Interviewer: How does a nanobody grip a surface where greasy side chains lie beside charged ones and exposed backbone? That is the problem at this site on a DUF4258 domain-containing protein from Actinomycetota.

The target sequence is: MDDKRLSGYPDGGVVIAESARKHGVSDEDMVHAARHAIAEVGQGDRVLLIGAGLDGSLLEVVVLDPDTDPVIIHAMALRPKFYAYLPWGR

The starting nanobody, numbered sequentially rather than by an antibody scheme, is: QVQLVESGGGLVQSGDSLRLSCTASGRIYGIRSTGWYRQAPGKRRELVADITSTGRTNYADSVKGRFTISRDNTKDTVYLQMNSLKPEDTAVYYCNAKMLLSTEEYWGKGTQVTVSS

Predicted complex (target, then binder):
Amino acid sequence: MDDKRLSGYPDGGVVIAESARKHGVSDEDMVHAARHAIAEVGQGDRVLLIGAGLDGSLLEVVVLDPDTDPVIIHAMALRPKFYAYLPWGR
Amino acid sequence: QVQLVESGGGLVQSGDSLRLSCTASGRIYGIRSTGWYRQAPGKRRELVADITSTGRTNYADSVKGRFTISRDNTKDTVYLQMNSLKPEDTAVYYCNAKMLLSTEEYWGKGTQVTVSS
Repeated sequence: MDDKRLSGYPDGGVVIAESARKHGVSDEDMVHAARHAIAEVGQGDRVLLIGAGLDGSLLEVVVLDPDTDPVIIHAMALRPKFYAYLPWGR
Repeated sequence: QVQLVESGGGLVQSGDSLRLSCTASGRIYGIRSTGWYRQAPGKRRELVADITSTGRTNYADSVKGRFTISRDNTKDTVYLQMNSLKPEDTAVYYCNAKMLLSTEEYWGKGTQVTVSS
């Protein structure tokens, strides 16, 4: 079965589920963090991306269906259980 | 700062095989897909094959059954196995990575594949 290519993002914005906003992270901050990730934890149908918001604070952002119809479904301040994924040297 | 580096190109005869490799010079996070494009002189660059972050593959009709794309997650390397090469496959082959949630892409410098009759 041939895989169809869908259009990229120049006409489409990032899709954000209401669940992603529950912890008070702005849309701009979660998108910035996800687009400039410094670490990731992937499994199955989703990926957790770790990156900085616009003020430099570290966020975790979860993207559902990353290779088809990606949706940000979760964003919050990075929890300590994920610190092991950070690159050290700072 | 991150660069994609292709290797494995060369001059071969019709019917031969080659395997191309694409390796990132640093860790790239948030990749939606990685793939191979090719461009022959005087022609537009065309998709050859790509592989998504979950492992789904796509091939140009002209290479189906002859080329196989694969990924080694432990080495951050994507391969293109090219079997039953034809003179029509002669081109510069480019590695490409497309980013999740943006229109951002990375391209390698290309590797020449030449197939003599």

Designer: Every structure and binding effect we discuss is computed, not measured. Each mutant is compared with the reference, the best design so far.

Interviewer: The binder's Arg32, in CDR1, grazes the target's Pro66 and Asp67. With Arg32→Lys, would binding suffer?

Designer: No, it is predicted to hold steady. Lysine keeps the charge and brushes the same residues plus Thr68, so the exact group seems to matter little. A tie leaves the reference unchanged.

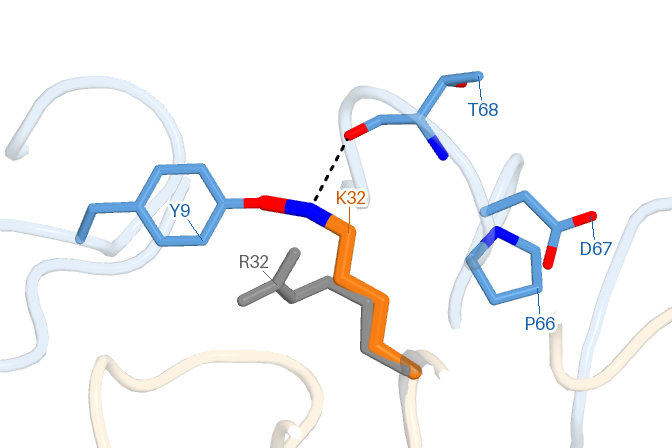
Arg32→Lys near target Pro66, Asp67 and Thr68, with the old side chain gray, the new one orange and target residues blue. Here and below, any dashes link polar atoms that lie close in one sampled model; some don't hold up in repeat predictions, and the text doesn't count them.

Interviewer: In CDR2, Arg56 lightly touches the target's Asp67 and Thr68. Does Arg56→Asn weaken or strengthen binding?

Designer: Neither, in the model. Asparagine still skims Asp67, and the positive charge appears dispensable here.

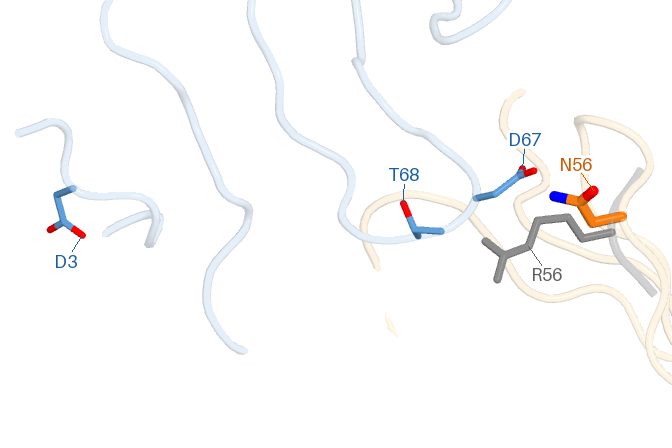
Arg56→Asn with target Asp67 and Thr68.

Interviewer: Ser102 in CDR3 rests against the target's Arg35. How does Ser102→Asp alter the interaction?

Designer: The predicted strength is about the same. Despite its opposite charge, aspartate only grazes Arg35. The binder's Arg27 gains a hydrogen bond to Arg35's backbone while its Leu101 loses contact with target Pro70, and these may cancel.

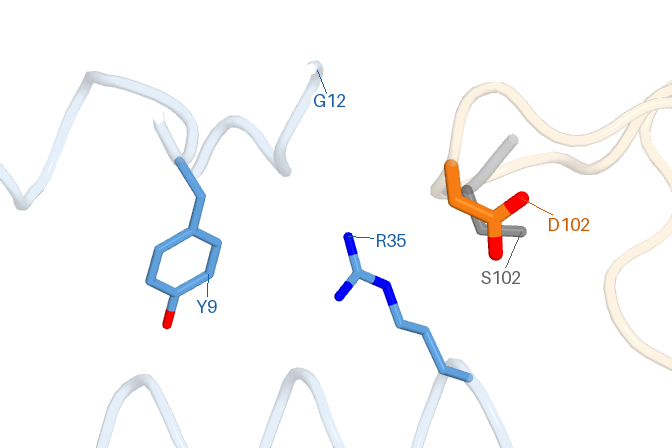
Ser102→Asp with target Tyr9, Gly12 and Arg35.

Interviewer: Tyr29 in CDR1 lies along the target's Ala37, Ile38, Ala39 and Glu40. Would you expect Tyr29→Gln to improve, impair or maintain binding?

Designer: It likely impairs it. Glutamine reaches the first three but not Glu40. A flexible polar chain probably covers this strand less well than a flat ring.

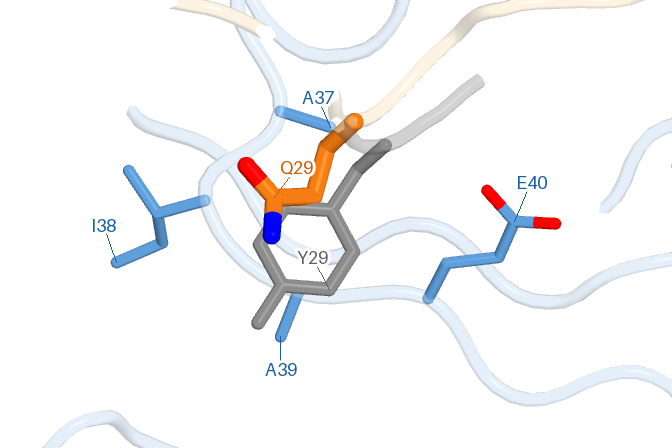
Tyr29→Gln beside target Ala37 through Glu40.

Interviewer: Take the same tyrosine together with the serine against Arg35. Would binding suffer with Tyr29→Lys + Ser102→Gly?

Designer: Yes, it is predicted to weaken. Lysine keeps the tyrosine's partners, glycine just brushes target Asp11, and the binder's Glu104 gains a salt bridge to Arg35. However, Leu101 loses its backbone hydrogen bond to Arg35 and its contact with Pro70. The blame cannot be assigned to either mutation alone.

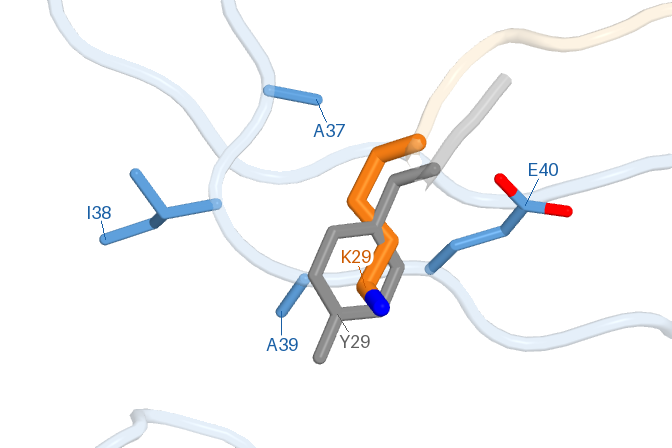
Tyr29→Lys beside target Ala37 through Glu40.

Interviewer: Gly30 in CDR1 hydrogen-bonds through its backbone to the target's Glu40. Does Gly30→Arg weaken or strengthen binding?

Designer: It greatly weakens predicted binding, and no reliable bound structure emerges. Arginine might seem a match for glutamate, but such a close backbone approach may leave no room for a side chain.

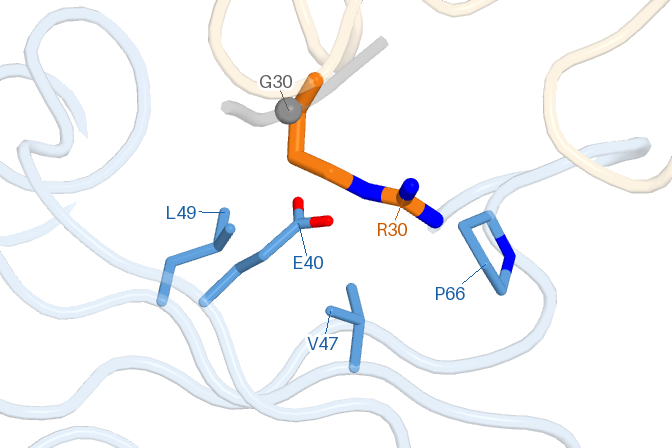
Gly30→Arg with target Glu40, Val47, Leu49 and Pro66.

Interviewer: Leu101 in CDR3 nestles among the target's Val14, Val63, Pro70 and Ile72, and its backbone bonds to Arg35. What does Leu101→Tyr do?

Designer: The computed interaction is sharply diminished, with no trustworthy placement of the binder. I infer that this hydrophobic pocket fits leucine's shape and tolerates a long, hydroxyl-tipped ring poorly.

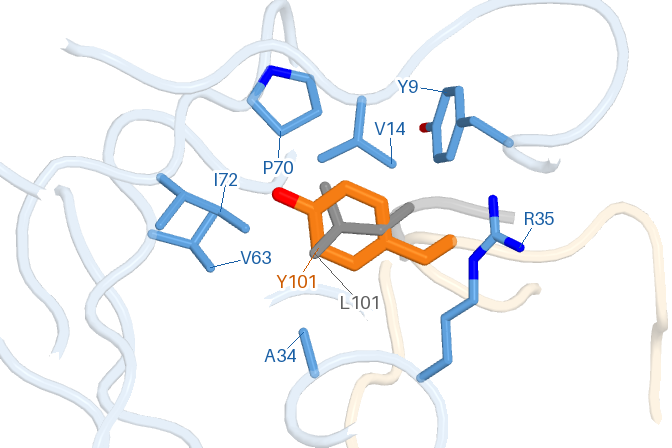
Leu101→Tyr among target Val14, Val63, Pro70 and Ile72.

Interviewer: Thr54 in CDR2 touches and hydrogen-bonds to the target's Asp67. What is your estimate for Thr54→Ser?

Designer: It likely maintains binding. Serine bonds to Asp67 through both its hydroxyl and its backbone, so threonine's methyl seems to add little.

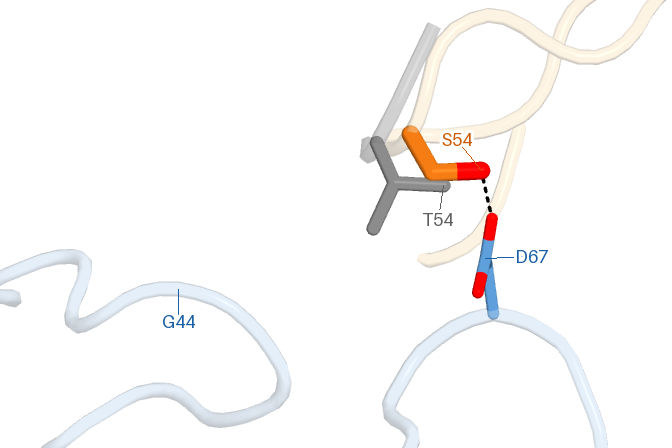
Thr54→Ser with target Gly44 and Asp67.

Interviewer: Return to the glycine at Glu40 and the leucine in the pocket. Would Gly30→Ile + Leu101→Val hurt binding?

Designer: Yes, severely, according to the prediction, which cannot settle on a complex. Isoleucine may crowd the strand and valine may underfill the pocket, but their effects are not separable.

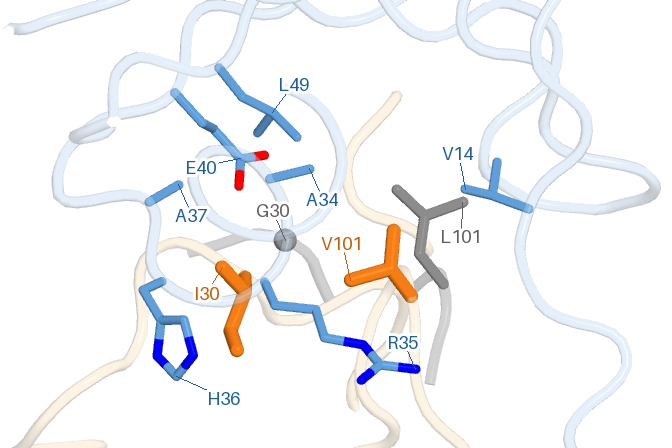
Gly30→Ile + Leu101→Val with target Val14, Arg35, Glu40 and Leu49.

Interviewer: Now pair the pocket leucine with its neighbour against Arg35. Does Leu101→Trp + Ser102→Leu weaken or strengthen binding?

Designer: The model says it weakens, and the binder's position becomes uncertain. Tryptophan may be too bulky for the pocket, though the second mutation could contribute.

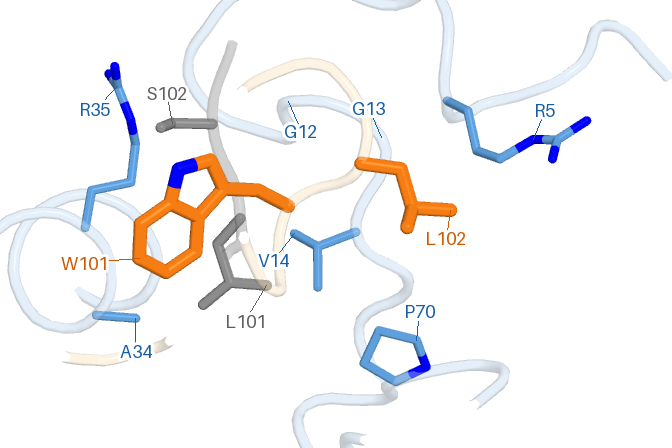
Leu101→Trp + Ser102→Leu with target Val14, Arg35 and Pro70.

Interviewer: Thr103 in CDR3 leans on the target's Tyr9. How does Thr103→Ser change the interaction?

Designer: It leaves predicted binding essentially unaltered. Serine only skims Tyr9 and Pro10, which suggests the threonine's packing is a minor contribution.

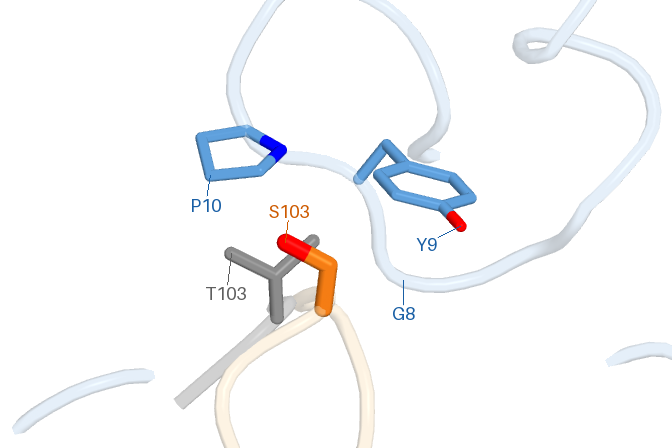
Thr103→Ser with target Gly8, Tyr9 and Pro10.

Interviewer: Thr57 in CDR2 has no consistent contact with the target. Should Thr57→Ser improve, impair or maintain binding?

Designer: It is expected to maintain it. Serine makes no lasting contact either, so there is presumably little to gain or lose.

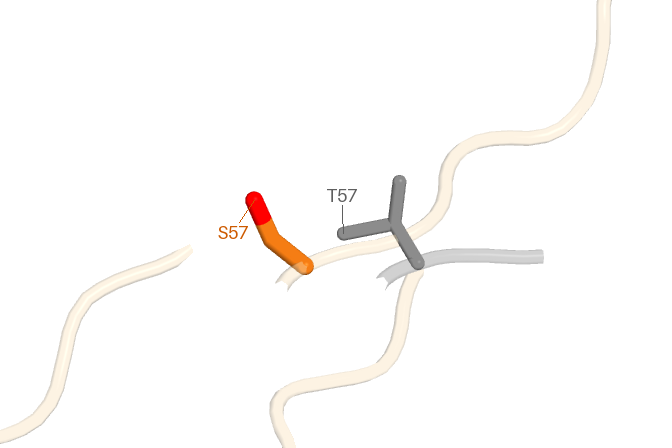
Thr57→Ser, with no target residue near enough to draw.

Interviewer: Consider the threonine bonded to Asp67 along with the pocket leucine. Would binding suffer with Thr54→Ala + Leu101→Pro?

Designer: Yes, the predicted loss is large, and no dependable complex forms. Alanine lacks the hydroxyl, while proline restricts the loop and has no backbone NH to donate. Either could matter.

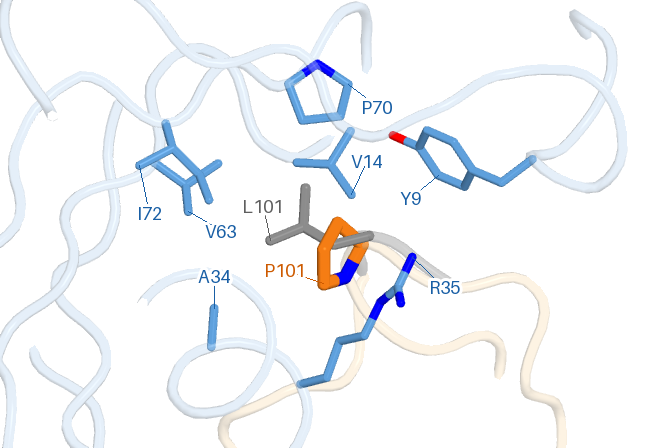
Leu101→Pro laid onto the reference pose, among target Val14, Arg35, Val63, Pro70 and Ile72.

Interviewer: Ser53 in CDR2 just grazes the target's Pro66 and Asp67. Does Ser53→Asn weaken or strengthen binding?

Designer: It strengthens predicted binding. Asparagine hydrogen-bonds to target Glu40, sits against Pro66 and bonds to Asp67 through its backbone. The longer amide apparently spans a gap that serine cannot, linking the target's strand and loop. This mutant becomes the reference.

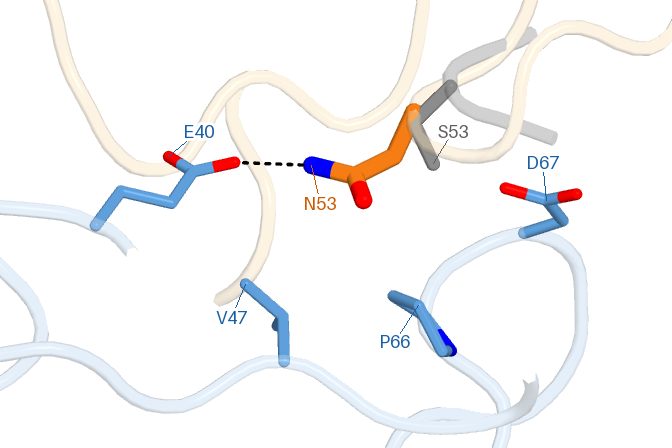
Ser53→Asn with target Glu40, Val47, Pro66 and Asp67.

Interviewer: In this reference, Thr54 bonds to Asp67 by side chain and backbone, and Thr103 brushes the target's Gly12. What does Thr54→Lys + Thr103→Glu do?

Designer: The modelled interaction is greatly diminished. With no credible bound structure, contacts offer no explanation, and neither new charge can be singled out.

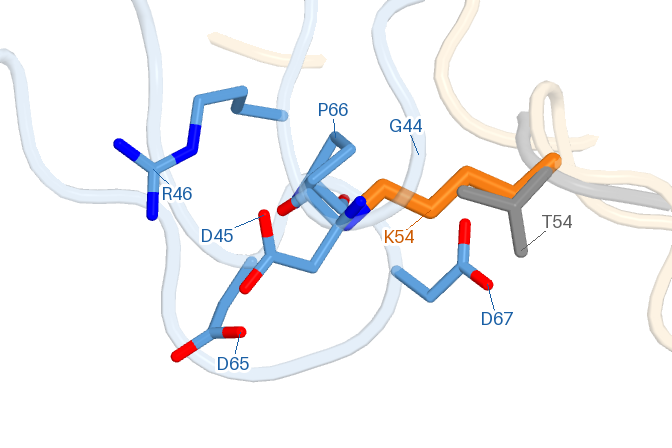
Thr54→Lys laid onto the reference pose, near target Gly44, Arg46, Pro66 and Asp67.

Interviewer: Leu101 still occupies its pocket and bonds to Arg35. With Asn53 present, what do you expect from Leu101→Tyr?

Designer: It likely impairs binding badly, again without a reliable pose. The added CDR2 contacts do not seem to compensate for a poor pocket fit.

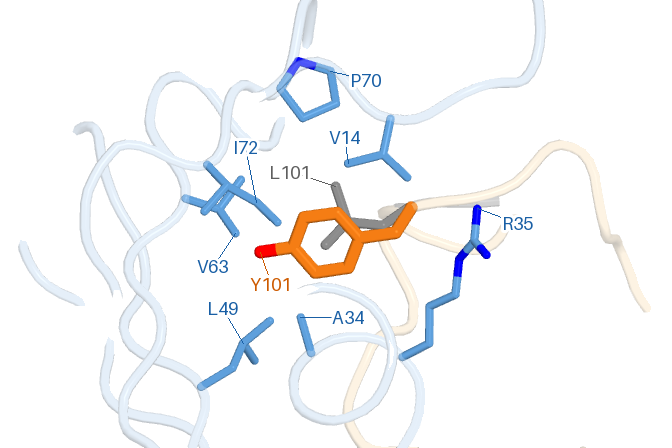
Leu101→Tyr laid onto the reference pose, among target Val14, Val63, Pro70 and Ile72.

Interviewer: Tyr29 still covers the target's Ala37 through Glu40. Would Tyr29→Phe cost any binding?

Designer: No, predicted binding actually improves. Phenylalanine covers the same stretch, and the binder's Arg27 now touches target His36 and hydrogen-bonds to its backbone. Given the glutamine and lysine mutants, the ring looks like the useful part, and the hydroxyl may be awkward to accommodate. Phe29 joins Asn53 in the reference.

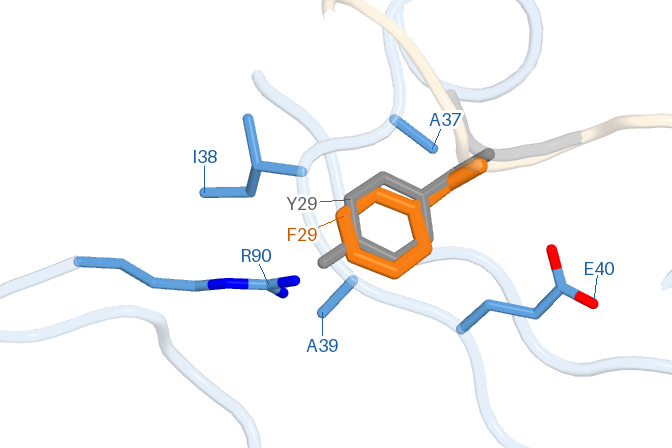
Tyr29→Phe beside target Ala37 through Glu40.

Interviewer: Thr52 and Thr54 in CDR2 both touch and hydrogen-bond to Asp67, and Thr54 now also meets Pro66. Does Thr52→Gly + Thr54→Arg weaken or strengthen binding?

Designer: It strengthens it in the model. Gly52 hardly reaches Asp67, but Arg54 lies against the target's Gly42, Pro66 and Asp67, bonds to the backbones of Gly44 and Arg46, and keeps its own backbone bond to Asp67. The binder's Gly55 and Arg56 gain backbone bonds to Asp67 too, with Arg56 also packing against it.

Glycine may let the loop settle closer while arginine's branched tip reaches backbone carbonyls. Charge alone is a doubtful explanation, given the mutant containing Lys54. The credit belongs to the pair, and both enter the reference.

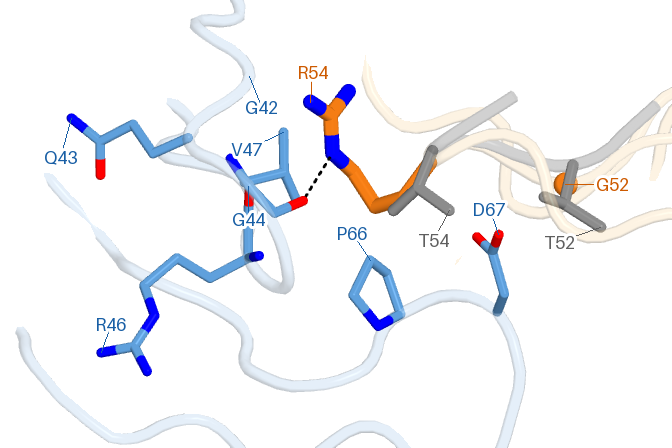
Thr52→Gly + Thr54→Arg with target Gly42, Gly44, Arg46, Pro66 and Asp67.

Interviewer: Leu100 in CDR3 sits against the target's Val63, Pro66 and Pro70. How does Leu100→Phe alter the interaction?

Designer: It is predicted to be greatly diminished. Phenylalanine keeps those partners and adds target Leu49, so the contacts do not explain the loss. The rigid ring may strain the fit. Leucine stays.

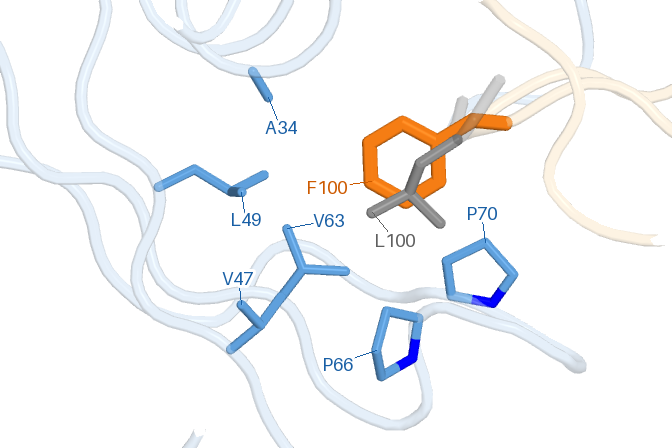
Leu100→Phe with target Leu49, Val63, Pro66 and Pro70.

Interviewer: Which design comes out best overall?

Designer: The one carrying Tyr29→Phe + Thr52→Gly + Ser53→Asn + Thr54→Arg. Its interface is modelled with confidence, and it is predicted to bind far better than the starting nanobody.

Its sequence is: QVQLVESGGGLVQSGDSLRLSCTASGRIFGIRSTGWYRQAPGKRRELVADIGNRGRTNYADSVKGRFTISRDNTKDTVYLQMNSLKPEDTAVYYCNAKMLLSTEEYWGKGTQVTVSS

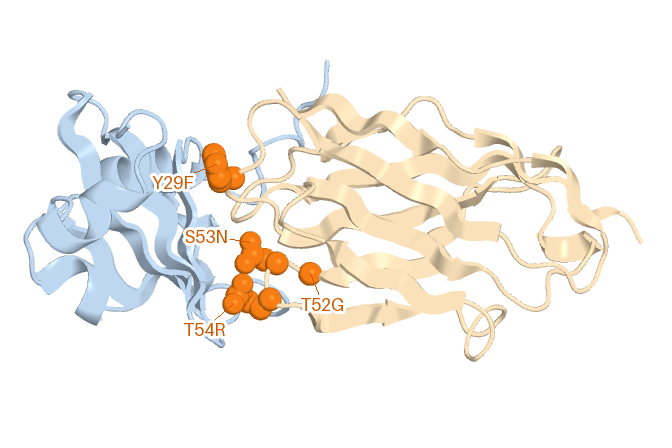
The final complex, with the target pale blue, the binder pale orange and side chains that differ from the start as orange spheres.

Interviewer: So what does this target want from a binder?

Designer: In CDR3, the predictions favor leucines at 100 and 101 for the hydrophobic surface around the target's Val63 and Pro70. In CDR1, they favor phenylalanine at 29 along Ala37 through Glu40, followed by a glycine whose backbone bonds to Glu40. In CDR2, they favor Asn53 bridging Glu40 and the Pro66 loop, and Gly52 together with Arg54, with the binder's backbone gathered around the target's Asp67.

Binder positions 32, 56, 57, 102 and 103 tolerate the modest single changes described, without predicted gain. The predictions argue against bulk at 30, flexible polar chains at 29 and aromatic rings at 100 or 101, and no mutant that replaces Leu101 matches its reference.